# Nanobody mutations at a helical face of a putative MerR family regulator

This site on a putative MerR family transcriptional regulator from Actinomycetota is a patchwork. Aromatic and aliphatic side chains from helices, strands and loops lie among prolines and several acidic residues. A binder has to cover the nonpolar surface while accommodating the charged groups around it.

The target, possibly one domain of the full protein: MSDLKPCIHTLPAWTAAGIRAVVPMSELPTVFPETFDKVARLVTAAGGMVVGPAYARYFGMPTDVVDMEIGFGIAAPVESEELVVTAHPTRRAVIATHIGPYDTLAESYEKLMPWLESQDLDLDDSMFEFYDTGPEVPPADTVTRLVFPLD

The starting nanobody (VHH): QVQLQESGGGLVQAGGSLRLSCAASGNIRSIYFMGWYRQAPGKERELVAGILINGMPAYADSVKGRFTISRDNAKNTVYLQMNSLKPEDTAVYYCAVITLAAPIYEEGELYWGQGTQVTVSS

In silico complex, binder last:
Amino acid sequence: MSDLKPCIHTLPAWTAAGIRAVVPMSELPTVFPETFDKVARLVTAAGGMVVGPAYARYFGMPTDVVDMEIGFGIAAPVESEELVVTAHPTRRAVIATHIGPYDTLAESYEKLMPWLESQDLDLDDSMFEFYDTGPEVPPADTVTRLVFPLD
Amino acid sequence: QVQLQESGGGLVQAGGSLRLSCAASGNIRSIYFMGWYRQAPGKERELVAGILINGMPAYADSVKGRFTISRDNAKNTVYLQMNSLKPEDTAVYYCAVITLAAPIYEEGELYWGQGTQVTVSS
Repeated sequence: MSDLKPCIHTLPAWTAAGIRAVVPMSELPTVFPETFDKVARLVTAAGGMVVGPAYARYFGMPTDVVDMEIGFGIAAPVESEELVVTAHPTRRAVIATHIGPYDTLAESYEKLMPWLESQDLDLDDSMFEFYDTGPEVPPADTVTRLVFPLD
Repeated sequence: QVQLQESGGGLVQAGGSLRLSCAASGNIRSIYFMGWYRQAPGKERELVAGILINGMPAYADSVKGRFTISRDNAKNTVYLQMNSLKPEDTAVYYCAVITLAAPIYEEGELYWGQGTQVTVSS
């Protein structure tokens, strides 16, 4: 059984389709469901298939804006003018698994971030939240992976 | 719903310090962002400082090095330590809280405090 205990794993290669946006902090409440819905529609319109986890990718440090990409894993690359399609290679990453409702995620970050800093790792300047479970799963069993790729 | 209780504003001379606090209570789901915006007369409301769910702080350029944001997750409370205050910092300061309960399926909510006046005299 996985728990929060972070460790270095090999993240297998995968294909992502997302929308990259620089989002004002005040607009965050609406951006996630709207963008997830838009990405799913665009993937289908391009003849693709959503197969992987929903994700949010955060780049750099926030200011009054958040530099982010929101999307899904897809079965194979698609072409679309509105989507950022990325073939992610196999990559080492620190992975921490949060099991429980999203409202306790801050406590997980509170434990994780000092530990991560103490490891003195050469991390990518972006990180992922993967949302591995759907709405049918009770909040206590919800799974969110916190993924910090190594450089 | 979520209620925000702000405190700590007031009148201070330039170079002085103030500490603002904002406690969130009520039906609190997930606090994704908690922080402070300010609005001076005739200007748009702007971000001052805040903390994301992962502990990452955000600061407006104009306050970096003078203001420090901190969060007590157990109390759902955010604090803004304001040092080296300038007359340009005079504004109504609003606590802001963004909640995200299920990012894939639900819109989050943005809550505003009632505002607390900060006045910096020269």

All structures and effects on binding described here are computed, not measured. Numbering runs sequentially along each chain and follows no antibody scheme. Each mutant is built from and compared with the baseline, the best design up to that point.

## 1. Serine 30 to glycine, alanine 101 to proline, glutamate 107 to lysine

In CDR1, Ser30 lies against the target's Tyr102 and Asp103. In CDR3, Ala101 grazes the target's Tyr102, while Glu107 meets its Thr30 and Pro33, close to the like charge of its Glu34.

Predicted affinity rises, and this mutant becomes the baseline. Gly30 hydrogen-bonds through its backbone to the target's Asp103, Pro101 remains peripheral, and Lys107 keeps the contact with the target's Thr30. Relief of charge repulsion is a plausible cause, though the three mutations cannot be separated.

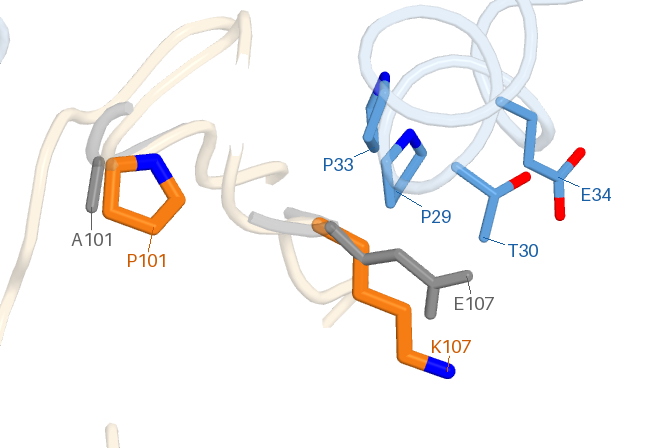
Glutamate 107 to lysine and alanine 101 to proline, with the target's Pro29, Thr30, Pro33 and Glu34; old side chains are gray, new ones orange and target residues blue. The close-ups each come from a single predicted structure, whose polar contacts are dashed; some don't hold up in repeat predictions, and the text doesn't count them.

## 2. Glycine 55 to glutamate

Gly55, in CDR2, has no persistent contact with the target.

The mutation is predicted to be strongly deleterious and is dropped. No reliable binding arrangement emerges, so contacts cannot explain the loss. The loop may need glycine's backbone freedom, or the added acid may be unwelcome on an acidic surface.

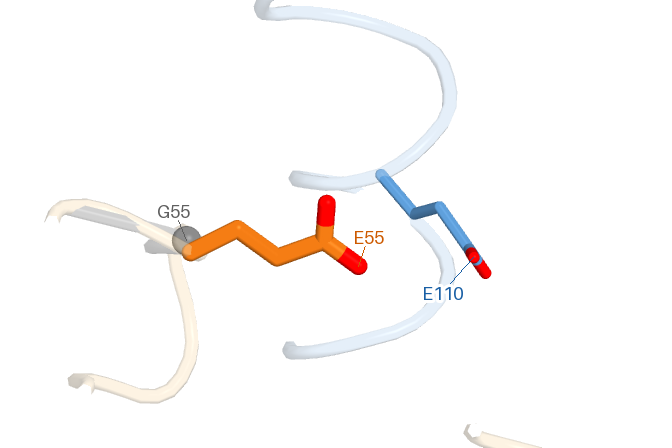
Glycine 55 to glutamate, laid onto the baseline's pose, with the target's Glu110.

## 3. Leucine 100 to isoleucine, alanine 102 to asparagine

In CDR3, Leu100 rests against the target's Phe32 and Tyr102, whereas Ala102 has no lasting partner.

The pair is predicted to be beneficial, and both are carried forward. Ile100 stays on the target's Phe32, and Asn102 remains free of steady contact. No added contact accounts for the gain, which might come from either residue's influence on loop shape.

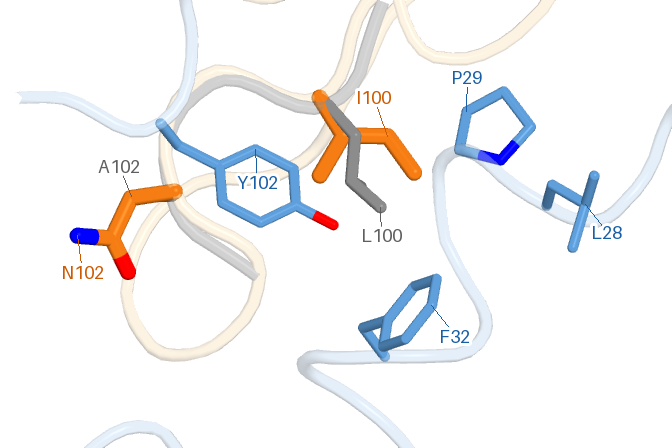
Leucine 100 to isoleucine and alanine 102 to asparagine, with the target's Leu28, Pro29, Phe32 and Tyr102.

## 4. Leucine 52 to phenylalanine

Leu52 of CDR2 sits against the target's Met25 and Pro62.

This mutant scores above the baseline and replaces it. Phe52 retains both partners and reaches the target's Val66, although the binder's Ala58 loses touch with the target's Pro62. The ring probably fills this nonpolar space more completely than leucine does.

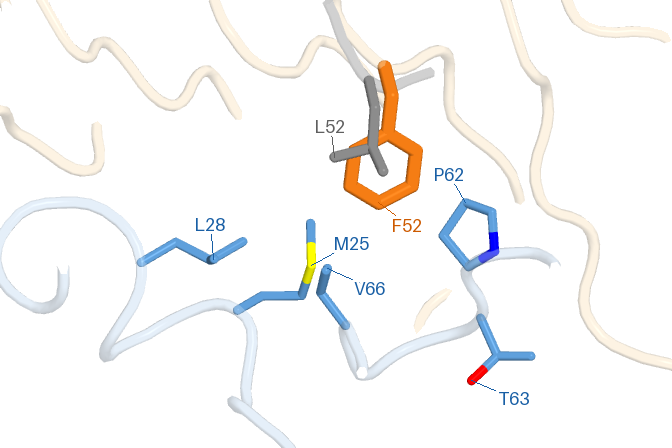
Leucine 52 to phenylalanine, with the target's Met25, Leu28, Pro62, Thr63 and Val66.

## 5. Phenylalanine 52 to tryptophan

Phe52 spans the target's Met25, Pro62 and Val66.

Enlarging the ring is predicted to be neutral, so phenylalanine stays. Trp52 additionally touches the target's Leu28 and hydrogen-bonds to the backbone of its Thr63. Elsewhere, the binder's Gly30 loses its hydrogen bond and Ile98 parts from the target's Pro29. These losses may cancel the local gains.

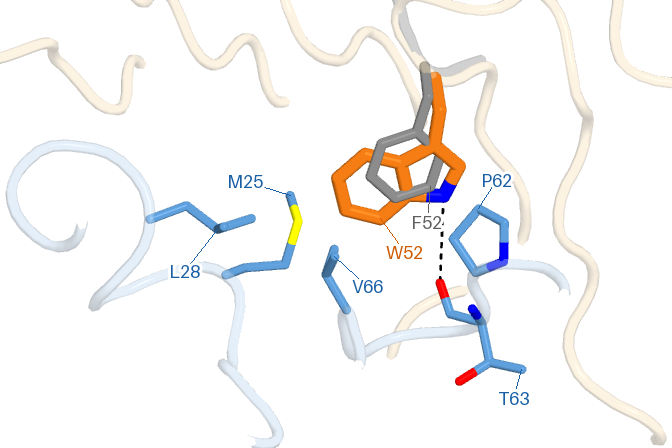
Phenylalanine 52 to tryptophan, with the target's Met25, Leu28, Pro62, Thr63 and Val66.

## 6. Tyrosine 32 to lysine, isoleucine 100 to arginine, proline 103 to glycine

Tyr32 of CDR1 contacts the target's Leu28, Phe32 and Tyr58, hydrogen-bonding to the last. In this baseline, Ile100 and Pro103 of CDR3 both touch the target's Phe32 and Tyr102, and Pro103 also reaches its Tyr131.

Predicted affinity falls sharply, and none of the three is kept. The complex has no dependable modelled arrangement. Placing two charges against an aromatic patch while removing a rigid proline probably disrupts it, but no single mutation can be blamed.

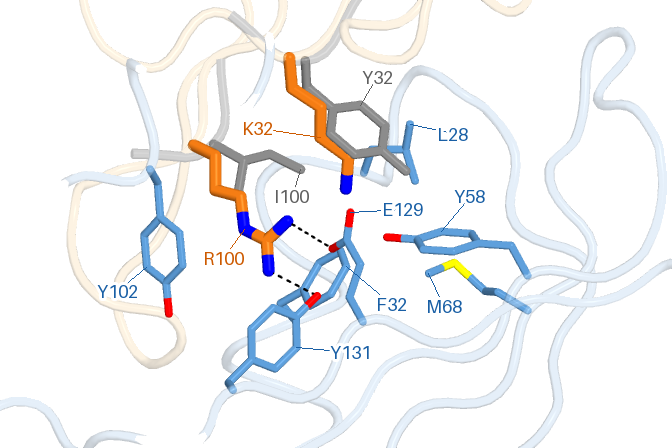
Isoleucine 100 to arginine and tyrosine 32 to lysine, with target residues including Leu28, Phe32, Tyr58, Tyr102 and Tyr131.

## 7. Glycine 108 to serine

Gly108, in CDR3, forms a main-chain hydrogen bond with the backbone of the target's Pro29.

Serine is predicted to be very harmful, and glycine is retained. Ser108 touches the target's Pro29 without that bond, the nanobody shifts, and Lys107 leaves the target's Thr30. Even a small side chain seems to prevent the close approach of the two backbones.

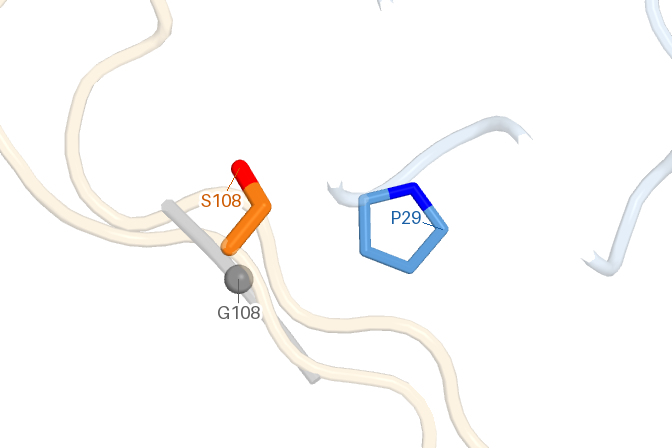
Glycine 108 to serine, with the target's Pro29.

## 8. Isoleucine 98 to valine

Ile98 of CDR3 lies among the target's Met25, Leu28 and Pro29.

The mutation is predicted to be harmless but brings no gain, and the baseline stands. Val98 no longer reaches the target's Leu28, and the binder's Gly30 loses its hydrogen bond. A shorter branched side chain apparently covers enough of this helix.

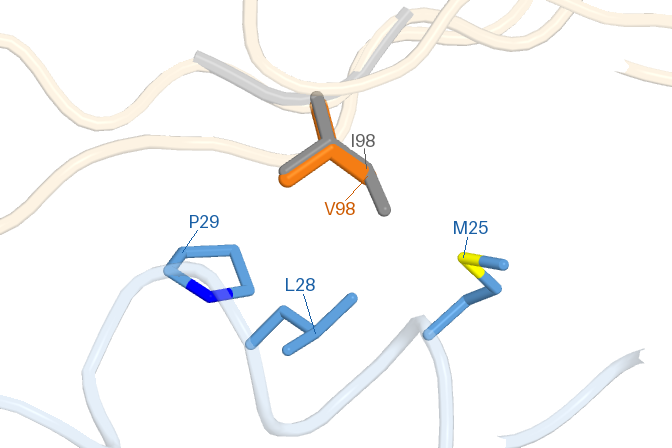
Isoleucine 98 to valine, with the target's Met25, Leu28 and Pro29.

## 9. Asparagine 54 to proline, leucine 110 to proline

Asn54 in CDR2 leans on the target's Tyr109, and Leu110 in CDR3 on the target's Ser26.

The mutant scores far below the baseline and is discarded. Pro54 keeps its partner, but Pro110 only brushes the target's Ser26 and Pro29. The binder's Gly30 and Tyr32 lose their hydrogen bonds, while contacts around Ile98 and Ile100 rearrange. Proline restricts the backbone and lacks an amide hydrogen, so either mutation could distort its loop.

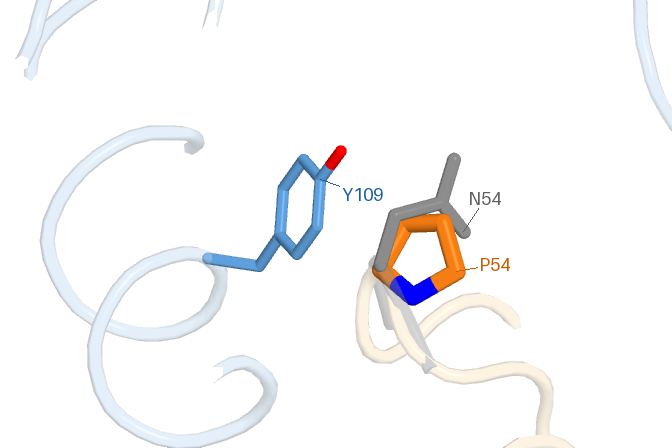
Asparagine 54 to proline, with the target's Tyr109.

## 10. Proline 101 to serine, glycine 108 to tyrosine

Pro101 lightly touches the target's Tyr102 and Asp103, and Gly108 holds the backbone bond to the target's Pro29.

Together they are predicted to be strongly deleterious, and neither is adopted. Ser101 stays marginal. Tyr108 exchanges the backbone bond for contacts with the target's Leu28, Pro29 and Phe32. The binder's Ile98 loses the first two of those partners, and Tyr32 loses its hydrogen bond. Given mutant 7, crowding at position 108 is the likelier cause.

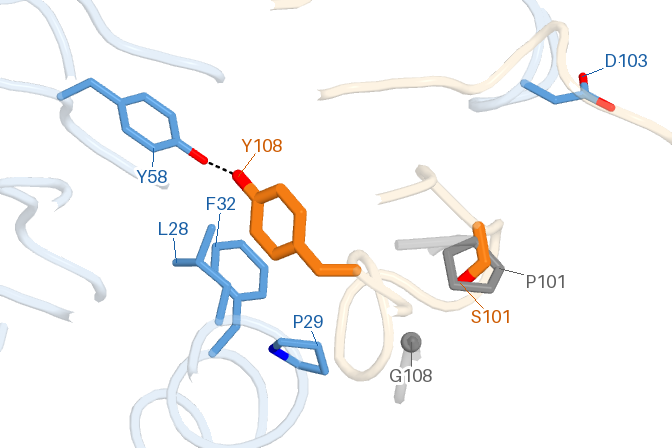
Glycine 108 to tyrosine and proline 101 to serine, with the target's Leu28, Pro29, Phe32, Tyr58 and Asp103.

## 11. Tyrosine 32 to phenylalanine, lysine 107 to arginine

Tyr32 touches the target's Leu28 and Phe32 and hydrogen-bonds to its Tyr58. Lys107 meets the target's Thr30 and, in this baseline, forms a salt bridge with its Glu34.

Predicted affinity is essentially unchanged, as is the baseline. The binder's new Phe32 keeps the target's Leu28 and Tyr58 as neighbors but loses the hydrogen bond and the third contact. Arg107 preserves the salt bridge. Retaining both a ring and a positive charge may be sufficient.

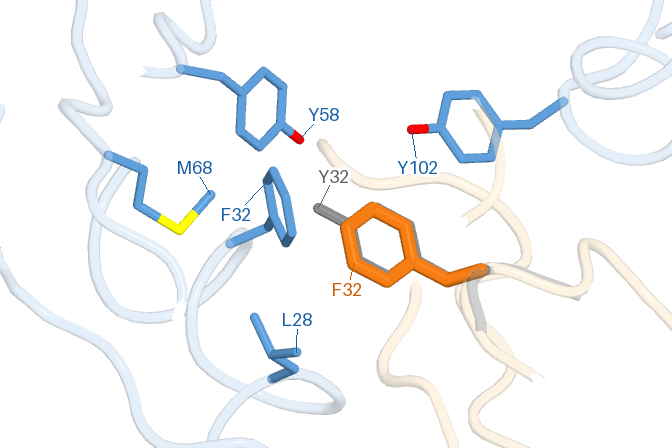
Tyrosine 32 to phenylalanine, with the target's Leu28, Phe32, Tyr58, Met68 and Tyr102.

## 12. Proline 57 to isoleucine

Pro57, in CDR2, makes no sustained contact with the target.

Isoleucine is predicted to be neutral and is not taken up. Ile57 just skims the target's Met61, while the binder's Ile53 and Ile100 lose the target's Tyr109 and Tyr102, respectively. The position seems too peripheral for added hydrophobic bulk to help.

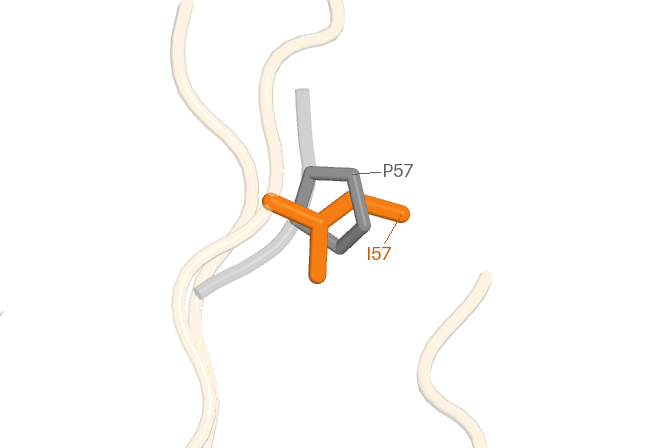
Proline 57 to isoleucine, with no target residue close enough to draw.

## 13. Tyrosine 32 to phenylalanine

The mutation is now made alone, removing the hydroxyl from a ring that contacts the target's Leu28, Phe32 and Tyr58.

The mutant scores level with the baseline, which keeps tyrosine. The ring again stays against the target's Leu28 and Tyr58, so the lost hydrogen bond appears dispensable. This also suggests that arginine in mutant 11 is close to neutral.

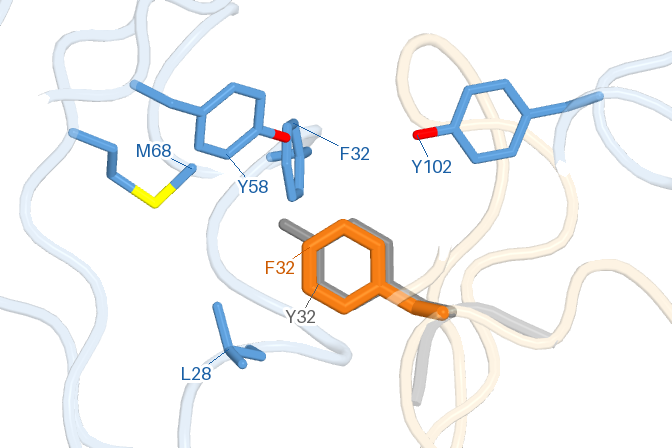
Tyrosine 32 to phenylalanine as a single mutation, with the target's Leu28, Phe32, Tyr58, Met68 and Tyr102.

## 14. Lysine 107 to tyrosine

Lys107 touches the target's Thr30 and pairs with its Glu34.

Predicted affinity falls steeply, and lysine remains. Tyr107 lies on the target's Pro33 and cannot form the salt bridge. The binder's Gly30, Ile53 and Ile100 also lose interactions. Alongside the glutamate and arginine mutations, this points to a preference for positive charge here.

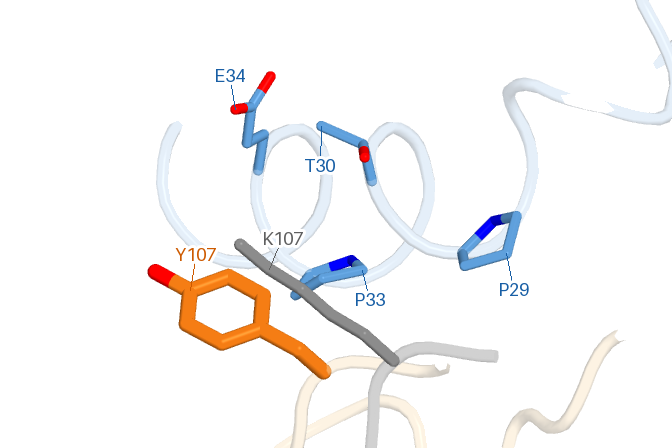
Lysine 107 to tyrosine, with the target's Pro29, Thr30, Pro33 and Glu34.

## 15. Methionine 56 to isoleucine, isoleucine 100 to phenylalanine

Met56 of CDR2 covers the target's Met61 and Pro62, and Ile100 contacts the target's Phe32 and Tyr102.

This combination is predicted to be highly harmful and is set aside. Ile56 keeps both partners. Phe100 stays on the target's Phe32 but trades its Tyr102 for its Leu28 and Pro29. The ring may be too bulky here, although branching at position 56 could also be responsible.

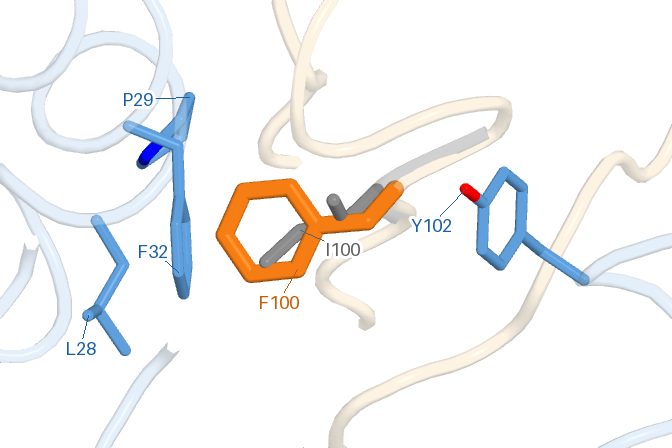
Isoleucine 100 to phenylalanine, with the target's Leu28, Pro29, Phe32 and Tyr102.

## 16. Glycine 30 to serine, phenylalanine 52 to leucine, proline 101 to histidine

Gly30 hydrogen-bonds to the target's Asp103, Phe52 touches the target's Met25, Pro62 and Val66, and Pro101 sits at the fringe of the interface.

The mutant scores below the baseline and is not kept. Ser30 bonds to both the backbone and side chain of the target's Asp103, and His101 remains marginal. Leu52 loses the target's Val66, the binder's Ala58 regains the target's Pro62, and Tyr105 leaves the target's Gly134. Undoing mutant 4 probably contributes, though the other mutations may too.

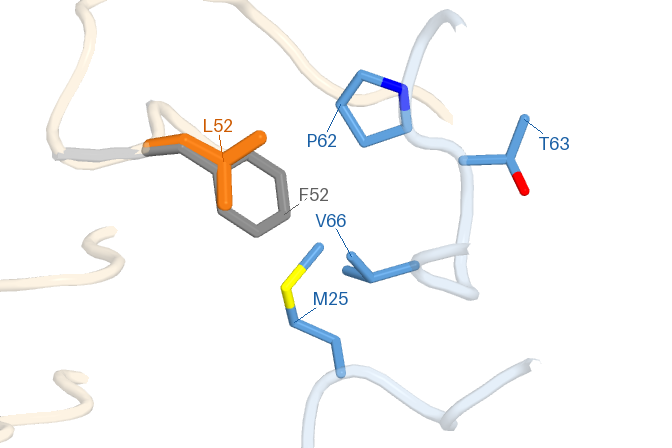
Phenylalanine 52 to leucine, with the target's Met25, Pro62, Thr63 and Val66.

## The resulting design

The best design is mutant 4, which carries Gly30, Phe52, Ile100, Pro101, Asn102 and Lys107. It scores far above the starting nanobody, and its interface is modelled with confidence.

Its sequence: QVQLQESGGGLVQAGGSLRLSCAASGNIRGIYFMGWYRQAPGKERELVAGIFINGMPAYADSVKGRFTISRDNAKNTVYLQMNSLKPEDTAVYYCAVITIPNPIYEKGELYWGQGTQVTVSS

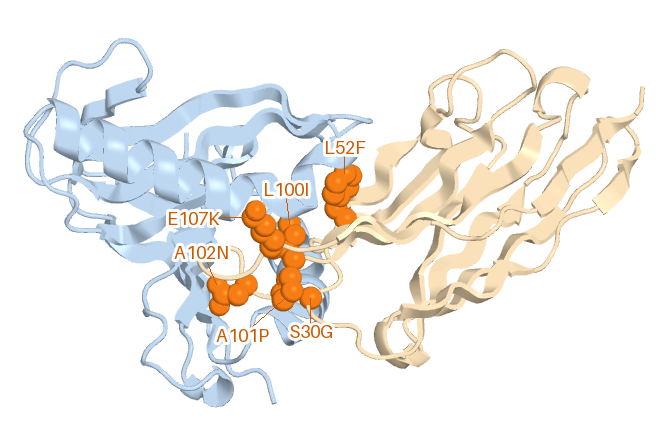
The final complex, with the target pale blue, the binder pale orange and side chains that differ from the start as orange spheres.

## What the predictions favor at this site

The predictions favor a nonpolar center. An aromatic ring at binder position 52 covers the target's Met25, Pro62 and Val66, with phenylalanine sufficient. Position 32 accepts tyrosine or phenylalanine against the target's Leu28 and Tyr58, and position 98 accepts isoleucine or valine. The best design places Ile100 and Pro103 against the target's Phe32 and Tyr102. The binder's Ile53, Ile104 and Tyr105 extend the modelled interface but are never varied.

Beside this center, the predictions favor lysine or arginine at binder position 107, facing the target's Glu34, and glycine at 108, allowing a backbone bond to the target's Pro29. Glycine also fares much better than glutamate at binder position 55, despite having no steady contact.

The clearest things to avoid are a side chain at 108, tyrosine at 107 and glutamate at 55. Charges at 32 and 100, phenylalanine at 100, isoleucine at 56, glycine at 103 and prolines at 54 and 110 are suspect, but appear only in combinations. Extra contacts alone do not ensure higher predicted affinity, particularly when others are lost elsewhere.